# Mutating a minibinder against a Bacteroidota stress responsive protein

The target is a stress responsive protein from Bacteroidota, possibly a single domain of it. The binding site is a helical stretch lying beside several beta strands, and the binder is an 85-residue minibinder.

Target sequence: MIRHIVMFKLKQEYSAEEKAKYAAEIKEKLVMLPAKIPVIKKYEVGLDVLQTDRSYDIVLIAEFEDIKALDKYTVHPDHQEAVVLIRKHRNEIAVLDYKF

Starting binder: MDDDDDDDDDLDLSDLEEELLDLFIDLAEFSGINISRIINAYLEQNGIDGRVDSDDEEDIRRVIREIARIRAARIRAERRRRKGQ

Folding the sequences together gives this model.
């Protein structure tokens, strides 16, 4: 199994209200993917609640059977649409993938 | 009534190449996955023969041009079906 974890920060110039709006929009888009992308085994999207200088704004935690399944997810058309939306609003991104 | 001239009005292979490159860069940045591996996964997903064997920019660009040609051909075929040919 592969656990895929992505965290990203929204643009620094966004107000707290704008960050909340765009984070909710992004979460809504992402949580629809498991119904469309069969290789997704588990899928969770979280919004940060502490909002410190060290905090990211959004976390995605997903599980895949293997690296081939992760690749299929990565290039899936519905995932591509989510990435385009996220690119509009993100400033920084961090990624971690590990076997378990 | 098998005129294909309409298929070429808005298809520019260099535009399709840049769109594909931008897509692969976006997916690589979001996923952290190597761009050549993303391209190879895309080839498999779309039933396209070929492979990027290195991270060399010329090799990547060569494969993207091939994808662009195939995508343009599929768009032209789709437009022909919609015209009832």
């Amino acid at each position: 199994m592969i656990r895929h974890i992505v965290m990203f920060k929204l643009k620094q110039e966004y107000s707290a209200e704008e960050k909340a709006k765009y984070a909710a929009e992004i979460k809504e888009k992402l949580v629809m993917l498991p119904a469309k992308i069969p290789v997704i085994k588990k899928y969770e999207v979280g919004l940060d609640v502490l909002q410190t200088d060290r905090s990211y704004d959004i976390v995605l935690i997903a599980e895949f059977e293997d690296i081939k399944a992760l690749d299929k997810y990565t290039v899936h058309p519905d995932h591509q649409e989510a990435v385009v939306l996220i690119r509009k609003h993100r400033n920084e991104i961090a990624v971690l993938d590990y076997k378990f | 009534m098998d005129d294909d001239d309409d298929d070429d009005d808005d298809l520019d292979l260099s535009d399709l190449e840049e769109e594909l490159l931008d897509l692969f860069i976006d997916l690589a940045e979001f996923s952290g996955i190597n761009i050549s591996r993303i391209i190879n996964a895309y080839l498999e997903q779309n039933g396209i023969d070929g492979r990027v064997d290195s991270d060399d920019e010329e090799d990547i660009r060569r494969v993207i041009r091939e994808i662009a040609r195939i995508r343009a051909a599929r768009i032209r075929a789709e437009r022909r079906r919609r015209k009832g040919q």

All structures and binding effects here are computed predictions, with nothing measured at the bench.

In the starting model, binder helix 1 lays L23, L27 and F30 against the target, while its D26 and E29 form salt bridges with target R87 and R90. Binder I33, in the following loop, and helix 2 cover the area around target D71, T74 and V75. Each round mutates the running best and is compared with it.

## Round 1: I64V and I75A

With I64V and I75A, recognition of the target is predicted to stay about the same. Both positions lie in binder helix 3 and have no steady target contact before or after, which may be why trimming them matters little. Neither is kept.

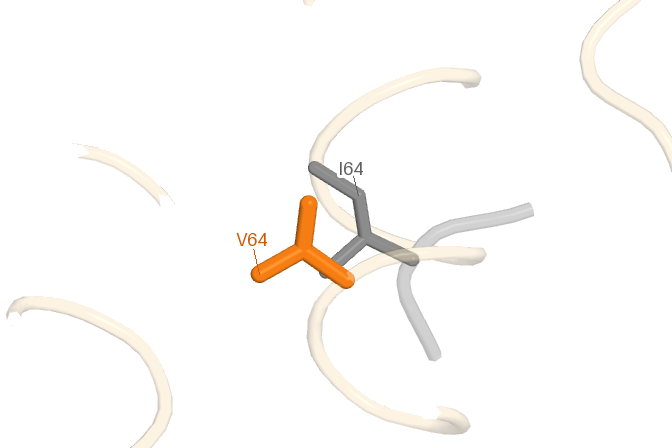
I64V, with no target residue near enough to draw; close-ups show old side chains in gray, new ones in orange and target residues in blue. Here and below, any dashes link polar atoms that lie close in one sampled model; the text follows the consensus of the predictions, so the two can differ.

## Round 2: F30W and A41K

The F30W/A41K variant is predicted to bind far worse. Binder F30 sits among target V6, F8, H79, V83, I86 and I93, a largely hydrophobic pocket, and A41 lies against target D71 and V75. The variant has no reliable placement on the target. Either larger side chain could be crowding its spot, and both are discarded.

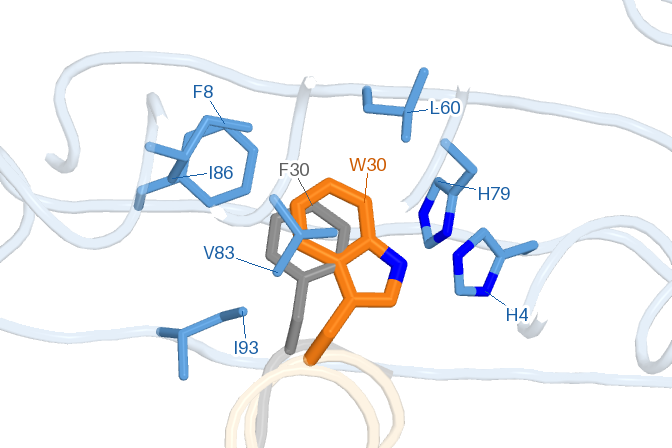
F30W with target residues including F8, H79, V83 and I93.

## Round 3: F30Y and A41K

The modelled interaction of F30Y/A41K loses a great deal of strength against the running best. Again the binder cannot be placed with confidence. Tyrosine would bring a hydroxyl into a greasy pocket, but the shared A41K could explain both this round and round 2. The pair is dropped.

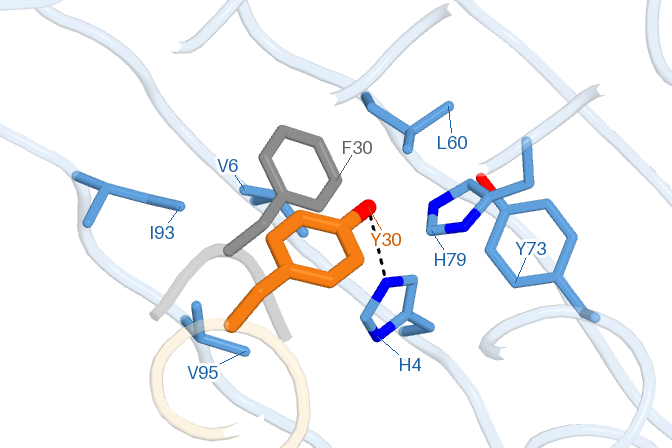
F30Y with target residues including H4, V6, H79 and I93.

## Round 4: L23S and Q45Y

If L23S and Q45Y go in, predicted recognition hardly changes. Serine only grazes target Q80, where leucine packed. In helix 2, tyrosine keeps glutamine's contact with target V75, extends to H76 and P77, and hydrogen bonds to H76. A loss and a gain may be cancelling out, and the starting design stays.

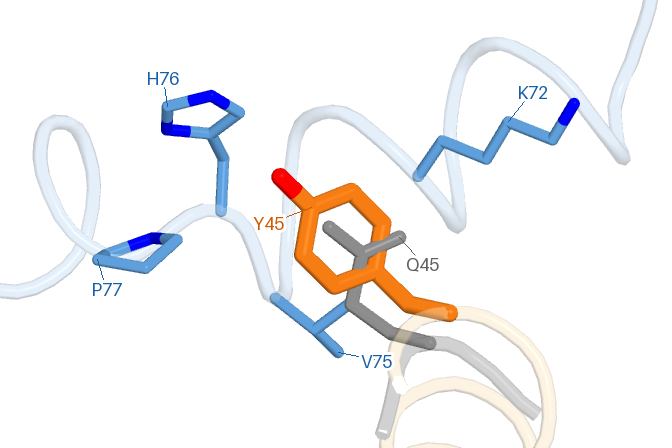
Q45Y with target K72, V75, H76 and P77.

## Round 5: F30I and R37M

The F30I/R37M variant is expected to bind far worse and is dropped. Its pose is too uncertain to read contacts from. Isoleucine lacks the flat ring that occupied the pocket, and methionine cannot replace binder R37's salt bridge to target D71, so either could be responsible.

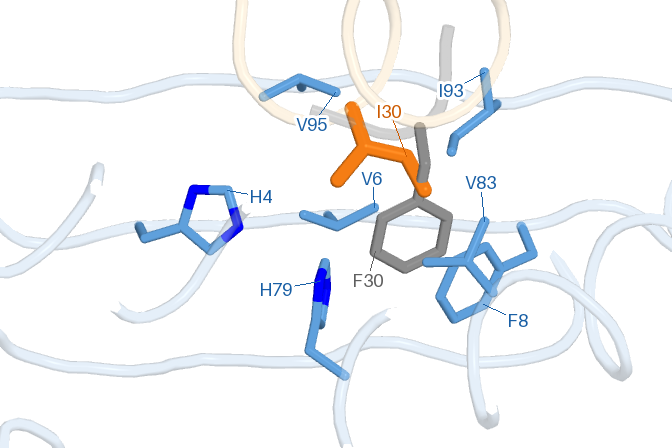
F30I with target residues including V6, F8, V83 and I93.

## Round 6: L27V and E44R

The interaction made by L27V/E44R is predicted to weaken. Binder L27 rests on target Q80 and V83, which a shorter valine might struggle to reach. E44R puts a positive charge where glutamate paired with target K68. With no dependable pose, these remain guesses, and neither mutation stays.

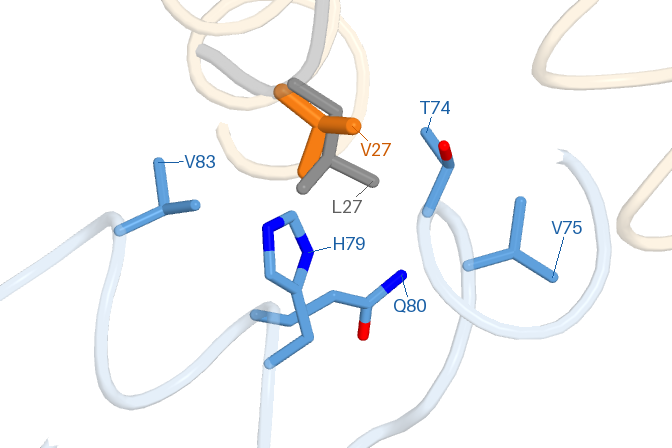
L27V with target residues including H79, Q80 and V83.

## Round 7: L27R and R37H

Should L27R and R37H be made, predicted recognition deteriorates sharply. No convincing complex emerges. Arginine would push a charge toward target V83, where leucine packed, and the shorter, mostly neutral histidine is a poor salt bridge partner for target D71. Both are set aside.

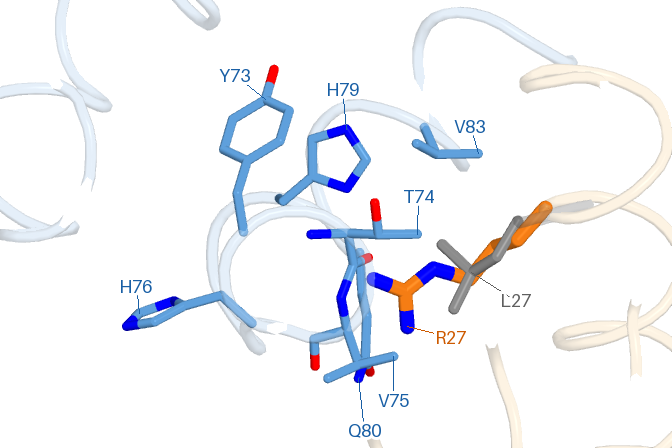
L27R, laid onto the earlier design's pose, with target residues including H79, Q80 and V83.

## Round 8: Y42F and D56R

The Y42F/D56R variant binds about equally in the prediction. Binder Y42 brushes target V75 and Q80, whereas phenylalanine settles against V75. Loop position 56 has no steady contact with either charge. Binder I33 meanwhile loses target T74, perhaps offsetting the new packing. The running best stands.

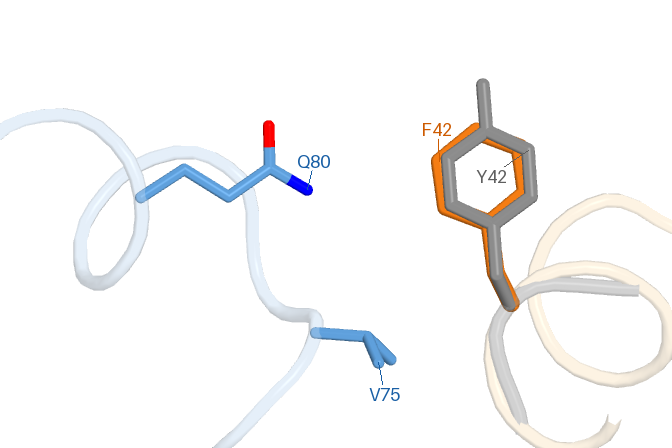
Y42F with target V75 and Q80.

## Round 9: F30Y and I38M

The computed interaction of F30Y/I38M is much weaker than the running best's. The binder has no trustworthy pose, this time without A41K, which adds suspicion on tyrosine in the pocket. Still, a flexible methionine could disturb the packing of binder I38 on target T74. Neither is kept.

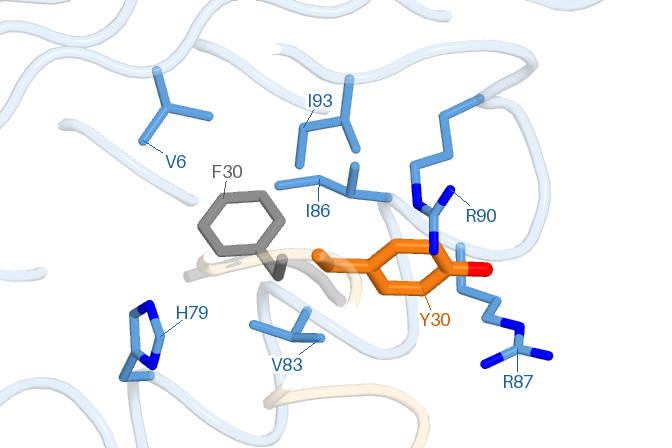
F30Y, laid onto the earlier design's pose, with target residues including V6, V83, I86 and I93.

## Round 10: R37H and Y42F

With R37H and Y42F, recognition is expected to continue roughly unaltered. Histidine still packs on target D71, trading the salt bridge for a hydrogen bond. F42 packs on target V75, while binder I33 loses target L70 and T74. The pair is not kept, but histidine's acceptability here suggests L27R was the main problem in round 7.

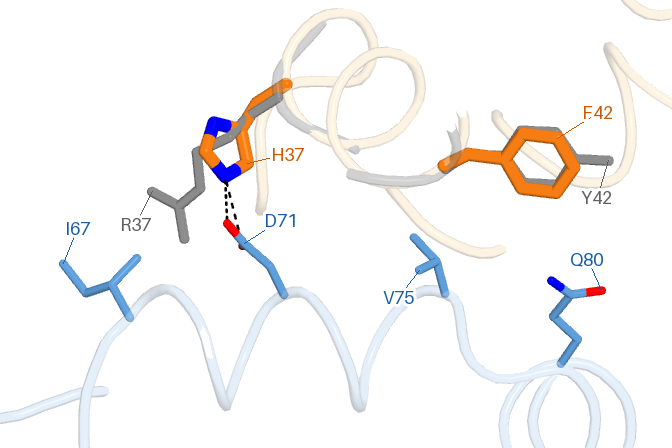
R37H and Y42F with target I67, D71, V75 and Q80.

## Round 11: L27I and F30I

The L27I/F30I variant is predicted to bind worse and is discarded. Its placement is uncertain. Both new side chains are hydrophobic, so greasiness alone seems insufficient around target V83. Isoleucine branches next to the backbone, which changes the packing shape and suits a helix less well than leucine.

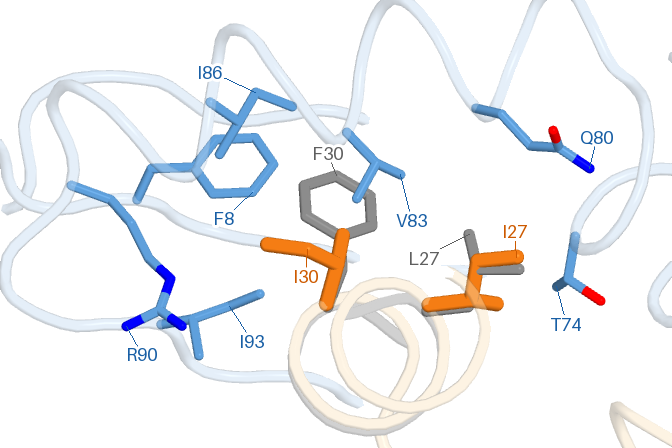
F30I and L27I with target residues including F8, Q80, V83 and I93.

## Round 12: L23F and F30I

The interaction made by L23F/F30I loses predicted strength. Without a reliable pose, we cannot tell whether phenylalanine takes over leucine's contact with target Q80. F30I has now done poorly with different partners, pointing toward a misfit in the pocket without isolating it. Both are dropped.

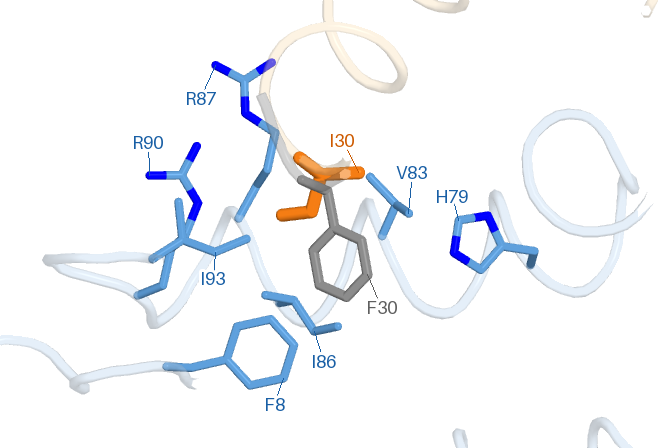
F30I with target residues including F8, V83, I86 and I93.

## Round 13: L27F and E44D

If L27F and E44D are introduced, predicted recognition declines. The model is unsure where the binder sits. A ring may be too bulky for leucine's place against target Q80 and V83, or aspartate too short to reach target K68. The running best is unchanged.

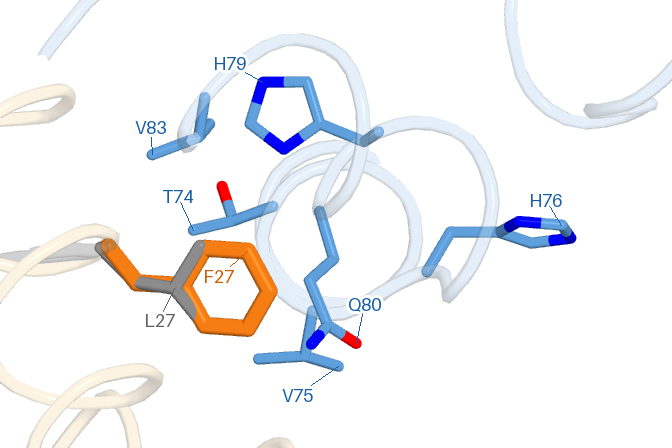
L27F with target residues including H79, Q80 and V83.

## Round 14: R37K and E44D

The R37K/E44D variant is expected to bind worse and is not kept. It lacks a settled pose even though both charges are preserved. The reach and hydrogen bonding geometry toward target D71 and K68 may matter more than charge alone.

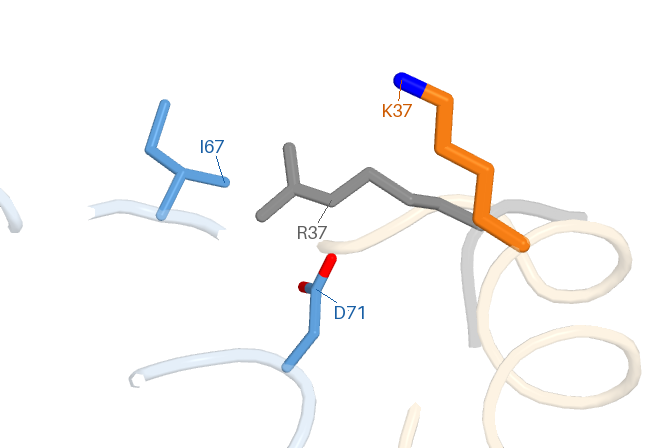
R37K with target I67 and D71.

## Round 15: F30L and E44R

The modelled interaction of F30L/E44R loses strength against the running best. Leucine retains target F8, V83, I86 and I93 but gives up V6 and H79, suggesting an underfilled pocket. Binder position 44 also switches its salt bridge from target K68 to D71, so the blame cannot be divided. Neither stays.

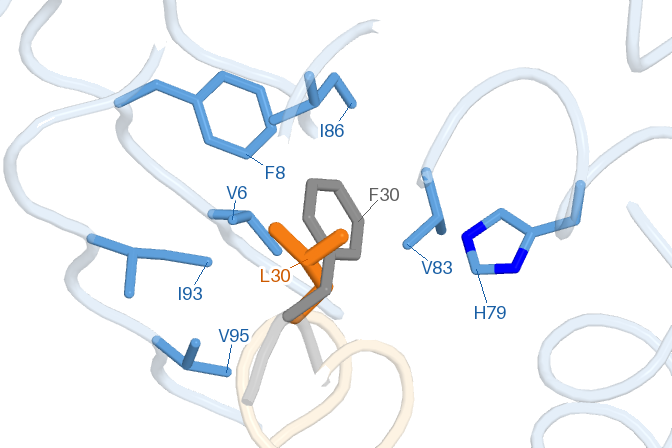
F30L with target residues including V6, F8, H79 and V83.

## Round 16: D22Q and A73P

With D22Q and A73P, recognition is predicted to improve. In helix 1, glutamine just reaches target R87, where aspartate had no steady contact. Position 73 in binder helix 3 has none before or after. Such a small contact change does not really explain the gain. Both mutations enter the running best.

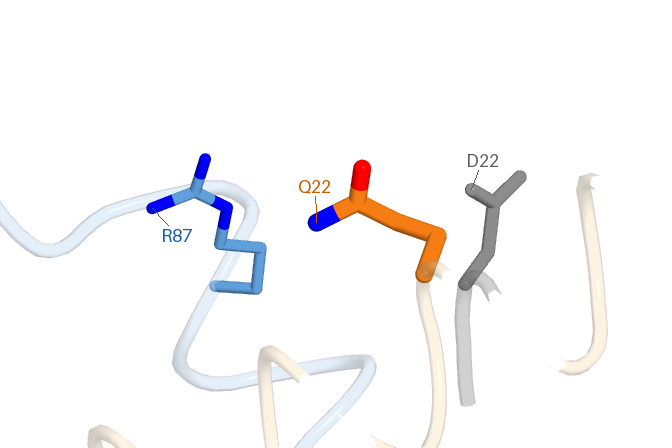
D22Q with target R87.

## Round 17: M1S and Q45Y

The M1S/Q45Y variant is predicted to bind better, and both mutations carry forward. Binder position 1 makes no steady contact either way. Y45 spreads over target V75, H76 and P77, where glutamine met only V75, and binder A41 regains target D71. The broad ring is the likelier contributor. Its neutral showing in round 4 could reflect a cost from L23S, though the background differs too.

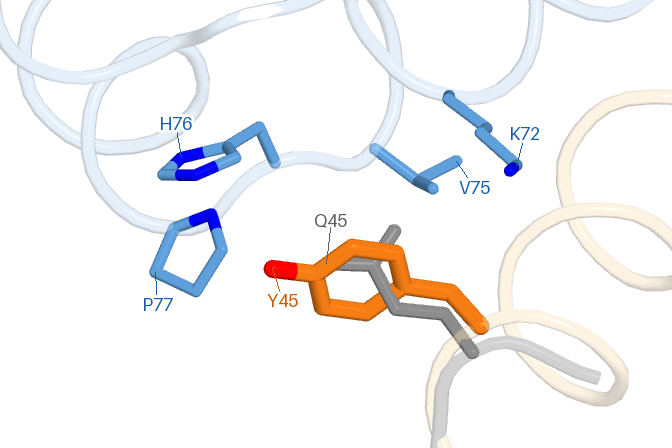
Q45Y with target K72, V75, H76 and P77.

## Round 18: S31A and R37V

The interaction made by S31A/R37V is predicted to be far weaker, and the pair is discarded. Alanine skims target H4, T74, V95 and D97 just as serine did. Valine, however, loses the salt bridge to target D71 and makes no steady contact. That is the more plausible cause, especially as histidine was tolerated while hydrogen bonding to D71.

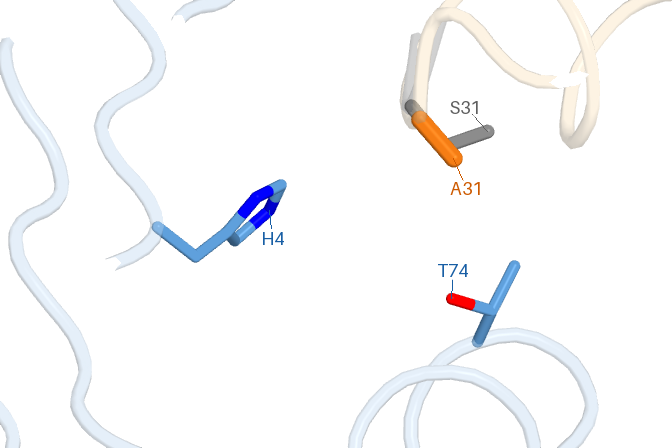
S31A with target H4 and T74.

## Round 19: I33L and I38V

Should I33L and I38V be made, predicted recognition improves. Both new side chains stay on target T74, although position 33 gives up target L70. Binder S31 now packs on T74 and E29 on target I93, while F30 loses a contact with target L60. Slight reshaping around T74 may let helix 1 seat better. The mutations are kept together, with neither credited alone.

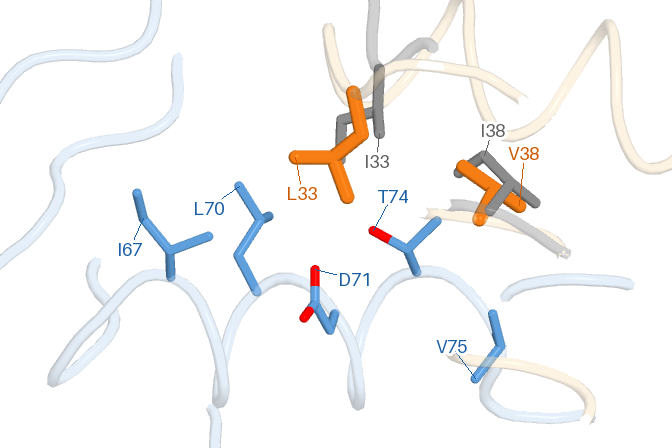
I33L and I38V with target I67, L70, D71, T74 and V75.

## The resulting design

The overall best carries M1S, D22Q, I33L, I38V, Q45Y and A73P. It is predicted to bind far better than the start, with a confidently modelled interface.

Final binder: SDDDDDDDDDLDLSDLEEELLQLFIDLAEFSGLNISRVINAYLEYNGIDGRVDSDDEEDIRRVIREIARIRAPRIRAERRRRKGQ

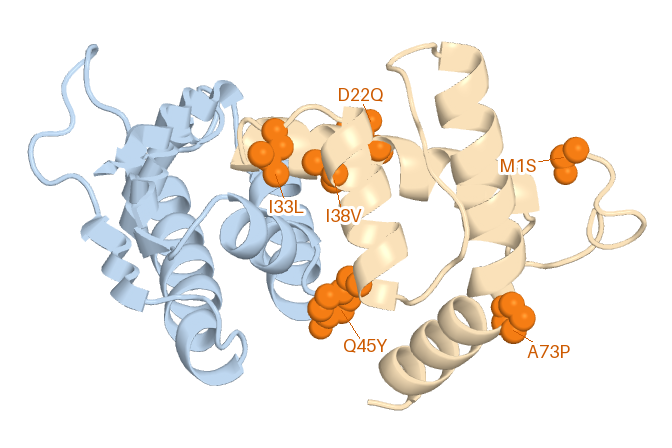
The final complex, with the target pale blue, the binder pale orange and side chains that differ from the start as orange spheres.

## What this target wants from a binder

The predictions favor phenylalanine at binder position 30, against target F8, V83, I86 and I93, and leucine at 27, against target Q80 and V83. Every variant replacing either fared worse, though always with a second mutation present. Binder L23 extends this packing on target Q80.

At the polar edges, the favored design pairs binder D26 and E29 with target R87 and R90, and Q22 also rests on R87. Binder position 37 appears to need a well-placed polar partner for target D71: arginine, with histidine tolerated alongside Y42F.

Around target T74, the models favor binder S31 with the modest hydrophobic side chains L33 and V38. Binder A41 and Y42 lie on target V75, and a broad tyrosine at 45 covers target V75, H76 and P77.

On these predictions, avoid changing the size, shape or polarity of binder residues 27 and 30, or making 37 nonpolar. Be wary of lysine at 41 and of replacing E44, though those mutations only appeared beside other suspect changes.